Side-chain substitutions in a minibinder against an HNH endonuclease domain-containing protein

The target was an HNH endonuclease domain-containing protein from Coprobacillaceae.

Target sequence: MQEGKIIDFYTGDILEQNDISLDHVIPWSFMYSDDIWNLVITSKSVNSKKSNSIPSEETIKKLEIRNKELLDILKEGNKYYQELKLAIKNDYVQKFYISYKL

Starting binder sequence: MKKIKLTEKQLDNNANQGKQIVKQLIESIKEKGYEPTEEDYDDAAVAAAAMIALNSPYDEELFKRLIKKVR

In silico complex, binder last:
Amino acid sequence: MQEGKIIDFYTGDILEQNDISLDHVIPWSFMYSDDIWNLVITSKSVNSKKSNSIPSEETIKKLEIRNKELLDILKEGNKYYQELKLAIKNDYVQKFYISYKL
Amino acid sequence: MKKIKLTEKQLDNNANQGKQIVKQLIESIKEKGYEPTEEDYDDAAVAAAAMIALNSPYDEELFKRLIKKVR
Repeated sequence: MQEGKIIDFYTGDILEQNDISLDHVIPWSFMYSDDIWNLVITSKSVNSKKSNSIPSEETIKKLEIRNKELLDILKEGNKYYQELKLAIKNDYVQKFYISYKL
Repeated sequence: MKKIKLTEKQLDNNANQGKQIVKQLIESIKEKGYEPTEEDYDDAAVAAAAMIALNSPYDEELFKRLIKKVR
């Protein structure tokens, strides 16, 4: 447990203030959207390195867990809550991951 | 999970980094051709604080600071 530190989604490393970025787990070039169910906090260096990689099944499972936890923090009435709830209900992470891997 | 109280500097740092996340979410709205509303900023601030809270144990005070900084 890191005290009050922002943690990189992929590596678990502590992020510095000027290194933070949102990254598409399933690449934007495939999704053409900036939906929160596919966005995670990472460093700019990790983001740059991963840009064309296929996410591992472990990463995808981690994203599914993250989305359920994130939904519990968000409240009804927030537009990102509604977006995330729909994505979880329809299993978008697995749907798009399977499509991307083909 | 242990509750650990964040220092003022830690809260400020997390809120400042949350502004970067809000900026990226707002830029997404602008790239689609929409003008962000005050509600869009509030929604983005809540989302940014929530994403930070997944990795930080003192998320309610972070929400308060981030909302104040972005409104």

All structures and binding outcomes described here were predicted by computation, and none was measured.

The first step was L25A, in helix 1 of the binder. In this variant, predicted recognition of the target was poorer than in the template, meaning the best design so far, here the starting sequence. Binder Leu25 had packed against target Leu22 and Tyr80, whereas alanine only grazed Tyr80. Binder Gln24 and Met51 also lost interactions with target Leu22. A methyl group was probably too short to cover this hydrophobic surface, and leucine was retained.

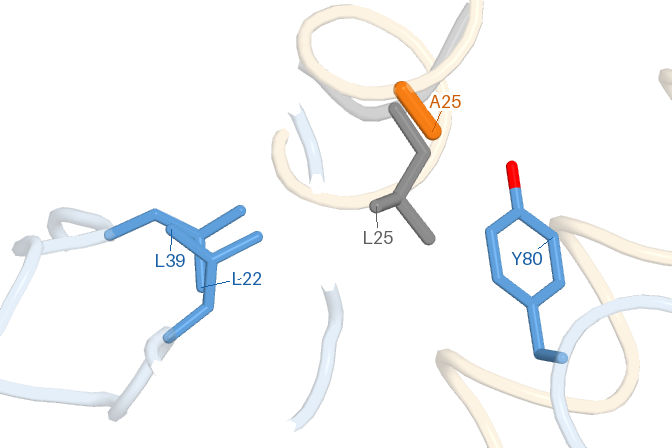
L25A beside target Leu22, Leu39 and Tyr80, with the old side chain in gray, the new one in orange and target residues in blue. These views use one predicted model apiece and draw its polar contacts as dashes; only those that persist from model to model count as bonds in the text.

The Q24I variant, altered one position earlier in the helix, was expected to bind the target as well as the template. Binder Gln24 had rested on target Leu22 and hydrogen-bonded to its backbone. Isoleucine, which has no polar side-chain group, gave up that bond but lay against target Leu22 and Asp34, while hydrogen bonds elsewhere were both made and broken. These changes apparently balanced, and the mutation was not kept.

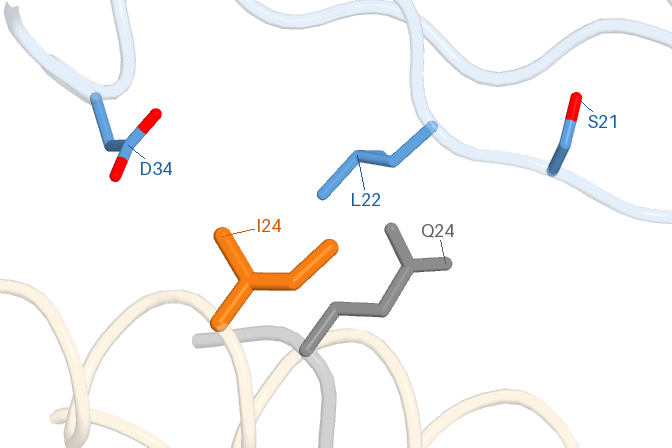
Q24I with target Ser21, Leu22 and Asp34.

Relative to the template, Q24G did not appreciably alter the modelled association with the target. Glycine left only a marginal contact with target Leu22, while binder Met1 and Lys32 reached target Ile73 and Ser33, respectively. Either these contacts compensated or the glutamine had contributed little. The template was unchanged.

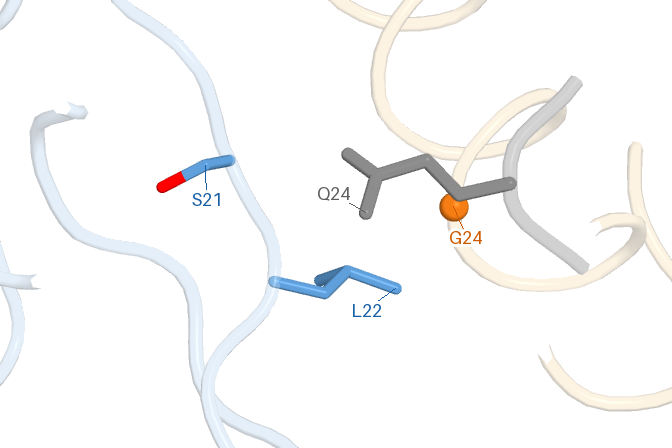
Q24G next to target Ser21 and Leu22.

Against the template, P57G, in the loop after binder helix 2, was predicted to win on binding. Proline had scarcely reached target Gly4, and glycine made no lasting target contact. However, the neighboring binder Ser56 gained a backbone-to-backbone hydrogen bond with target Gly4, and binder Asp43 gained a bond to the backbone of target Lys79. Proline restricts the main chain, so its replacement may have let the end of the helix settle against the target. P57G was carried forward.

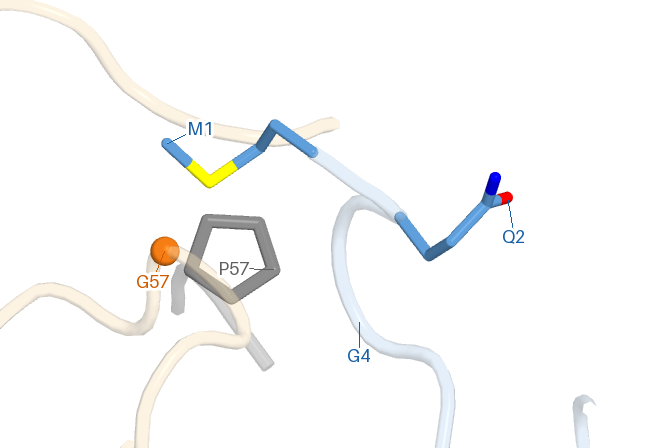
P57G near target Met1, Gln2 and Gly4.

The D43H variant, changed in binder helix 2, was computed to bind about as well as this new template. Like aspartate, histidine lay against target Asn78, Lys79 and Tyr80, with hydrogen bonds to Asn78 and the Lys79 backbone. It added a bond to the backbone of target Gly77, while binder Ala50 lost contact with target Leu74. A negative charge thus seemed unnecessary here, but histidine offered no advantage and was not adopted.

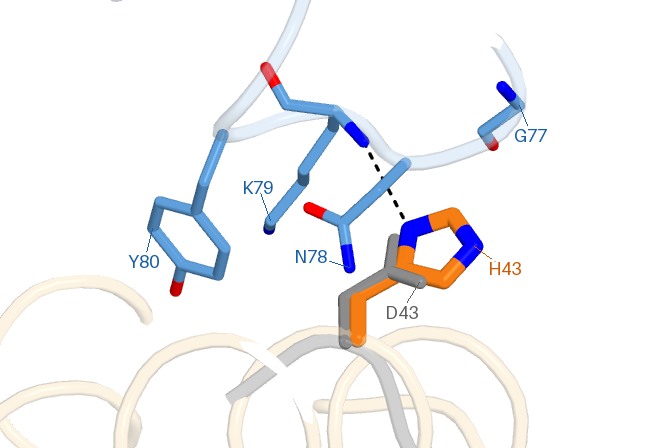
D43H with target Gly77, Asn78, Lys79 and Tyr80.

In the V46L variant, predicted recognition of the target was about equal to that of the template. Val46, in binder helix 2, had only brushed target Leu74 and Asn78, and the longer leucine packed against Leu74. This added hydrophobic contact was apparently too minor to matter, and valine stayed.

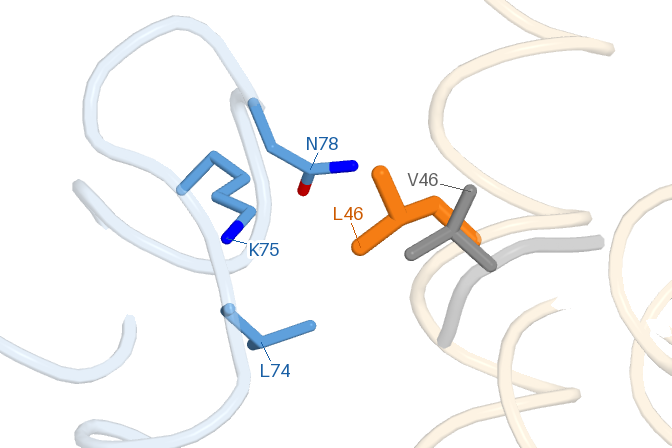
V46L beside target Leu74, Lys75 and Asn78.

The next step returned to helix 1 with L25W, which was expected to bind the target less tightly than the template. In the template model, binder Leu25 rested on target Tyr80; tryptophan reached target Leu22, Ile36 and Leu39 as well. Binder Asp43 meanwhile exchanged its bond to the backbone of target Lys79 for one to Asn78. The wider contact did not itself explain the loss, although the bulky ring may have fitted awkwardly. Together with L25A, this suggested a site suited to a medium-sized side chain, and leucine remained.

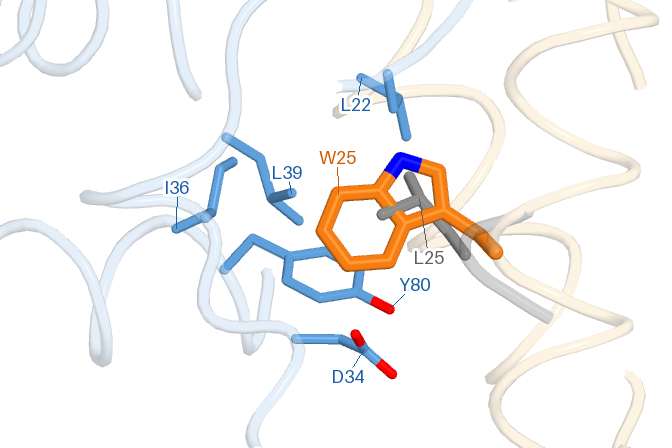
L25W among target Leu22, Asp34, Ile36, Leu39 and Tyr80.

Relative to the template, I29V left the predicted association essentially unaltered. At this position in binder helix 1, both isoleucine and valine only skimmed target Lys79 and Tyr80, so shortening the side chain removed little from the interface. Isoleucine was kept.

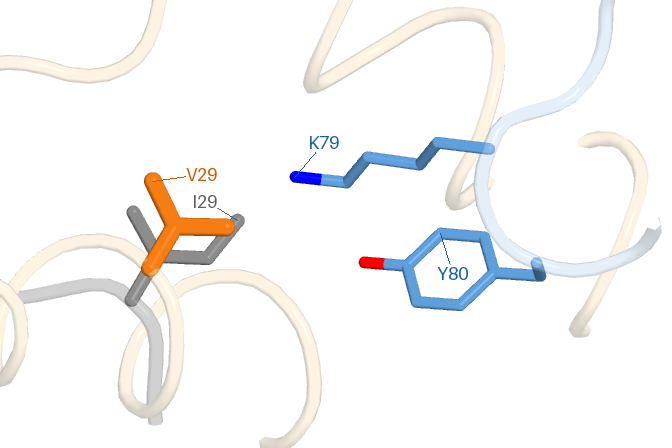
I29V near target Lys79 and Tyr80.

Against the template, S56L, at the end of binder helix 2, won on predicted binding. Serine had touched target Gly4 and formed hydrogen bonds with the backbone of Gly4 and Lys5. Leucine lost those bonds but packed along target Gly4, Lys5 and Ile6, as binder Asn14 and Gln17 lost contact with Ile6. Binder Leu6 also reached target Glu3, and binder Asn13 bonded to target Gln17. Covering the nonpolar part of this target loop was plausibly worth more than hydrogen bonds for which water could compete. S56L joined P57G in the template.

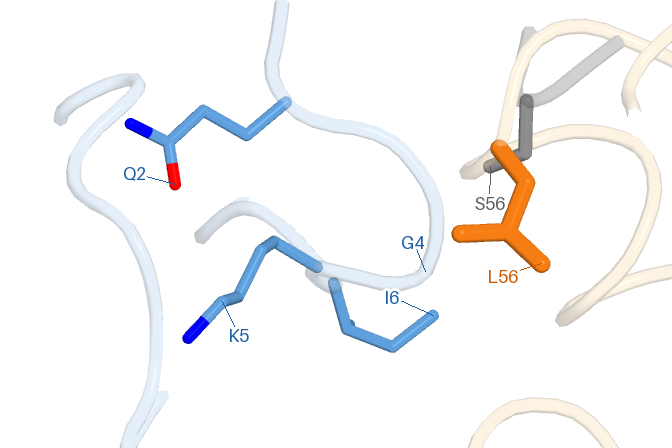
S56L with target Gln2, Gly4, Lys5 and Ile6.

The E39D variant was modelled as binding the target about as well as the updated template. Glu39, in binder helix 2, had made only glancing contact with target Gly77. Aspartate kept the charge on a shorter side chain and made no persistent contact, so there was probably little to lose. The mutation was set aside.

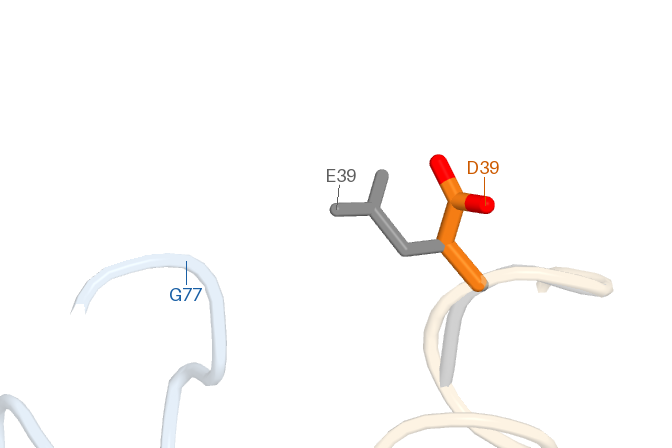
E39D near target Gly77.

In the K5N variant, computed recognition of the target roughly matched that of the template. In the binder's N-terminal loop, lysine and asparagine alike barely reached target Glu3. Despite their opposite charges, the lysine and glutamate had formed no salt bridge, which may explain why removing the charge mattered so little. Lysine stayed.

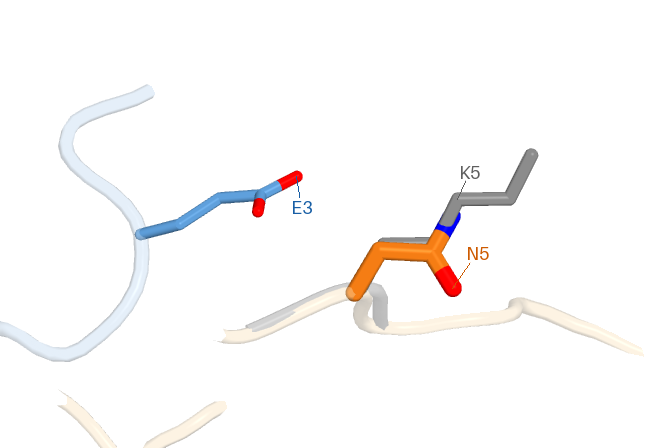
K5N near target Glu3.

The L6S variant, in the same loop, was also expected to bind as well as the template. Binder Leu6 had leaned on target Glu3, and serine held no stable contact. Elsewhere, binder Gln10 and Gln17 gained packing against the target, while binder Met51 lost target Leu22. The leucine appeared dispensable, but with nothing gained it was left in place.

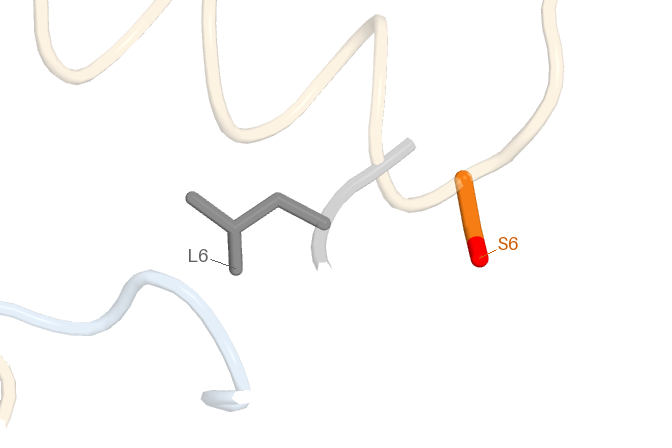
L6S, with the old binder laid onto the new pose and no target residue close enough to be drawn.

Relative to the template, I21L made no clear difference to the modelled association. Ile21, in binder helix 1, had packed against Leu22 and Ile41 on the target's strands. Leucine kept both and added target Ile20, although binder Met51 lost target Ile41, among other shifts. Either isomer seemed able to cover this hydrophobic patch, and isoleucine was retained.

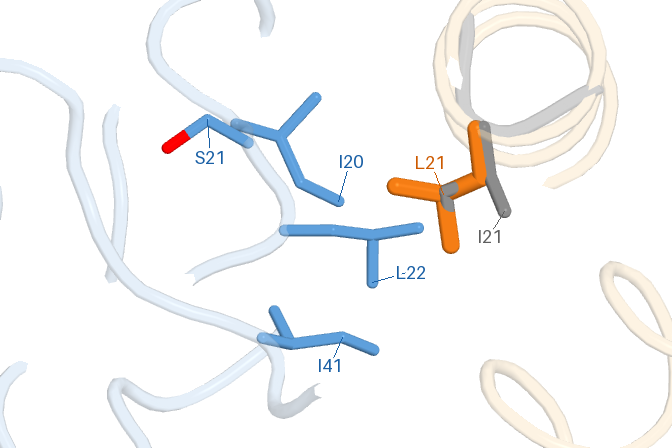
I21L with target Ile20, Ser21, Leu22 and Ile41.

Against the template, S28M, farther along helix 1, came out ahead in predicted binding. Binder Ser28 had touched target Asp34 and hydrogen-bonded to it. Methionine gave up the bond, kept the contact and extended to target Leu22 and Leu39. Binder Gln24 gained a bond to the backbone of target Ile20, while binder Met51 lost contact with target Leu22. The long, flexible side chain probably helped by burying hydrophobic surface beyond the reach of serine. S28M was added to the template.

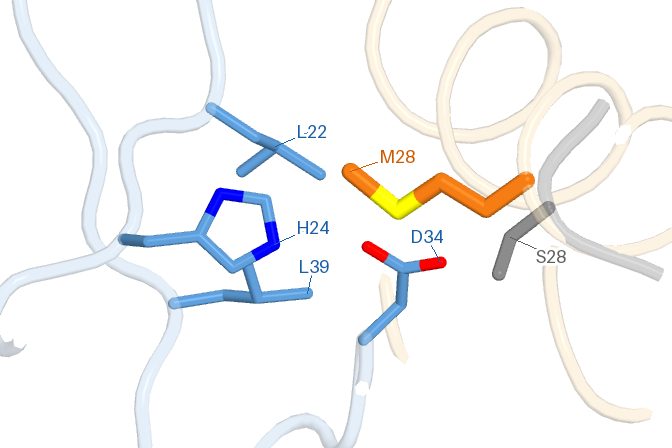
S28M among target Leu22, His24, Asp34 and Leu39.

The Q24H variant was predicted to bind about as well as this template. Binder Gln24 now bonded to the backbone of target Ile20 and Leu22 and lay against Ser21 and Leu22. Histidine preserved all of this except the bond to Leu22, which again appeared expendable. Glutamine was kept.

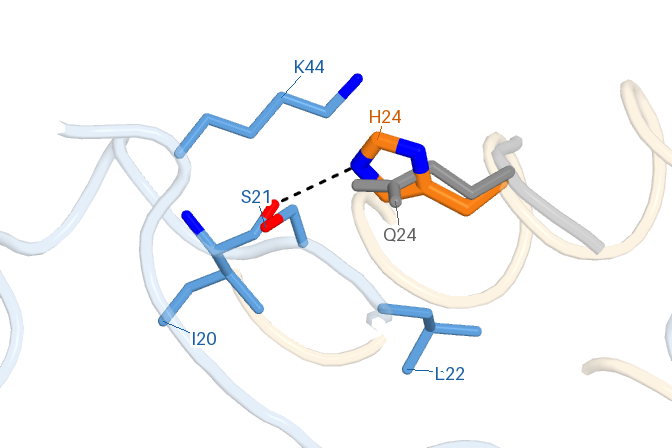
Q24H with target Ile20, Ser21, Leu22 and Lys44.

In the A50M variant, predicted recognition of the target was far poorer than in the template. Ala50, in binder helix 2, had sat against target Ile73 and Leu74, and methionine found no additional partner. Binder Leu54 lost target Arg66, binder Phe63 lost target Ile73, and binder Asp43 lost its bond to the backbone of target Lys79. Such scattered losses suggested that the larger side chain wedged apart closely fitted surfaces. Alanine was retained.

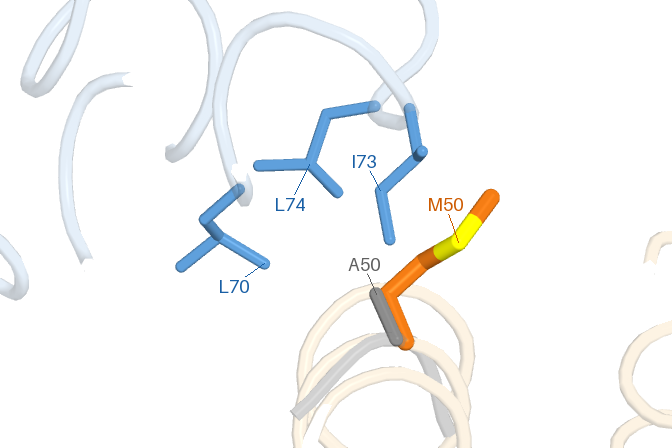
A50M beside target Leu70, Ile73 and Leu74.

The E39S variant was expected to bind the target as well as the template. Serine removed both the charge of binder Glu39 and its faint contact with target Gly77. As with E39D, the position seemed to contribute little, and the template stood.

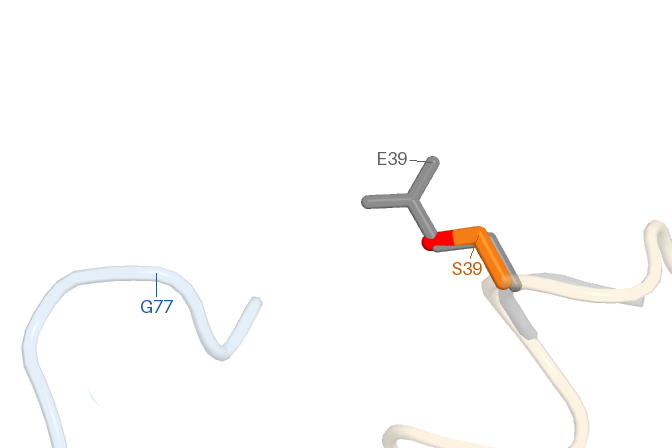
E39S near target Gly77.

Relative to the template, I52L left the computed association about the same. At this site in binder helix 2, both isomers packed against target Ile6, and the only new contact was between binder Leu6 and target Gly4. The position of the side-chain branch seemed unimportant, and isoleucine stayed.

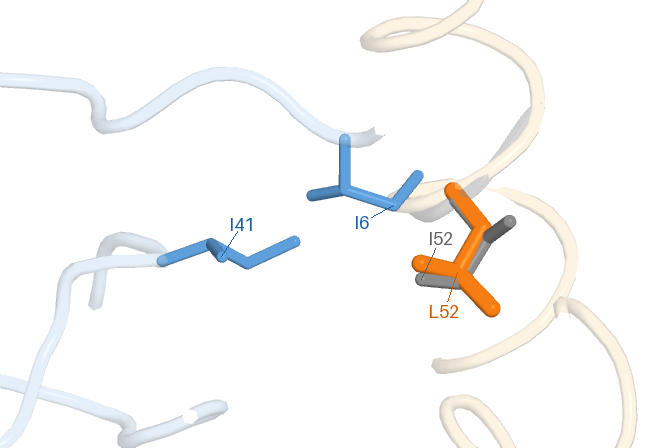
I52L with target Ile6 and Ile41.

Against the template, Q24Y was predicted to tie on binding. Tyrosine kept the glutamine's contacts with target Ser21 and Leu22 and its bond to the Ile20 backbone. It gained packing against Ile20 and lost the bond to Leu22. Binder position 24 had thus tolerated side chains of very different size and polarity, none with a benefit, and glutamine remained.

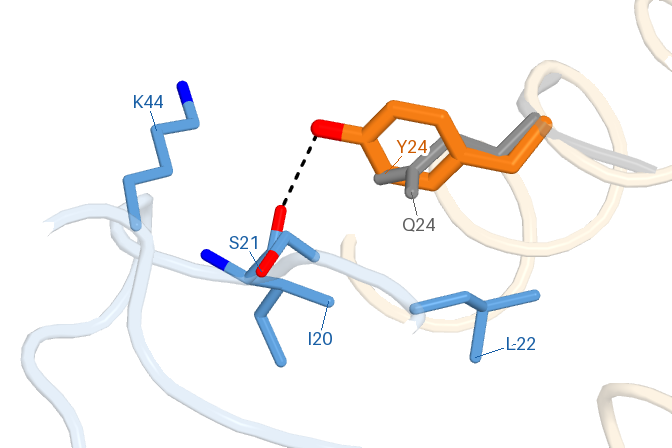
Q24Y with target Ile20, Ser21, Leu22 and Lys44.

The best design overall was S28M+S56L+P57G, which was predicted to bind far better than the starting design and had a confidently modelled interface.

Final binder sequence: MKKIKLTEKQLDNNANQGKQIVKQLIEMIKEKGYEPTEEDYDDAAVAAAAMIALNLGYDEELFKRLIKKVR

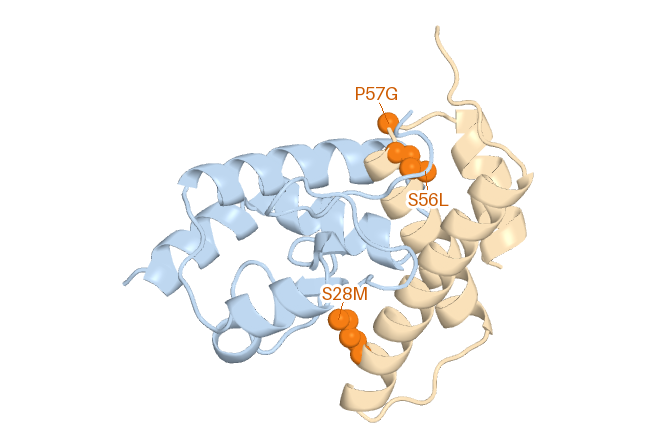
The whole final complex, with the target in pale blue, the binder in pale orange and the side chains that differ from the start as orange spheres.

The predictions favored a binder that covered the target's hydrophobic surfaces with side chains matched to the available space. On binder helix 1, Ile21, Leu25 and Met28 surrounded target Leu22 and between them reached Ile20, Leu39, Ile41 and Tyr80. Position 21 accepted isoleucine or leucine, position 25 preferred leucine, and position 28 did better with methionine than with serine. On binder helix 2, a small residue was favored at position 50, facing target Ile73 and Leu74. Against the target loop around Ile6, the models favored leucine at binder position 56, followed by a flexible glycine, and accepted isoleucine or leucine at position 52.

Binder Ala47, Met51 and Leu54 supplied further packing, binder Gln10, Asn14 and Asn55 bonded to the target backbone, and binder Asp40 formed a salt bridge with target Lys79, but none of these was varied, so their requirements remained untested. Binder positions 5, 6, 24, 29, 39, 43 and 46 tolerated the mutations tried without gain. The choices to avoid, according to the predictions, were proline at position 57, a side chain as small as alanine or as large as tryptophan at position 25, and above all the bulk of methionine at position 50.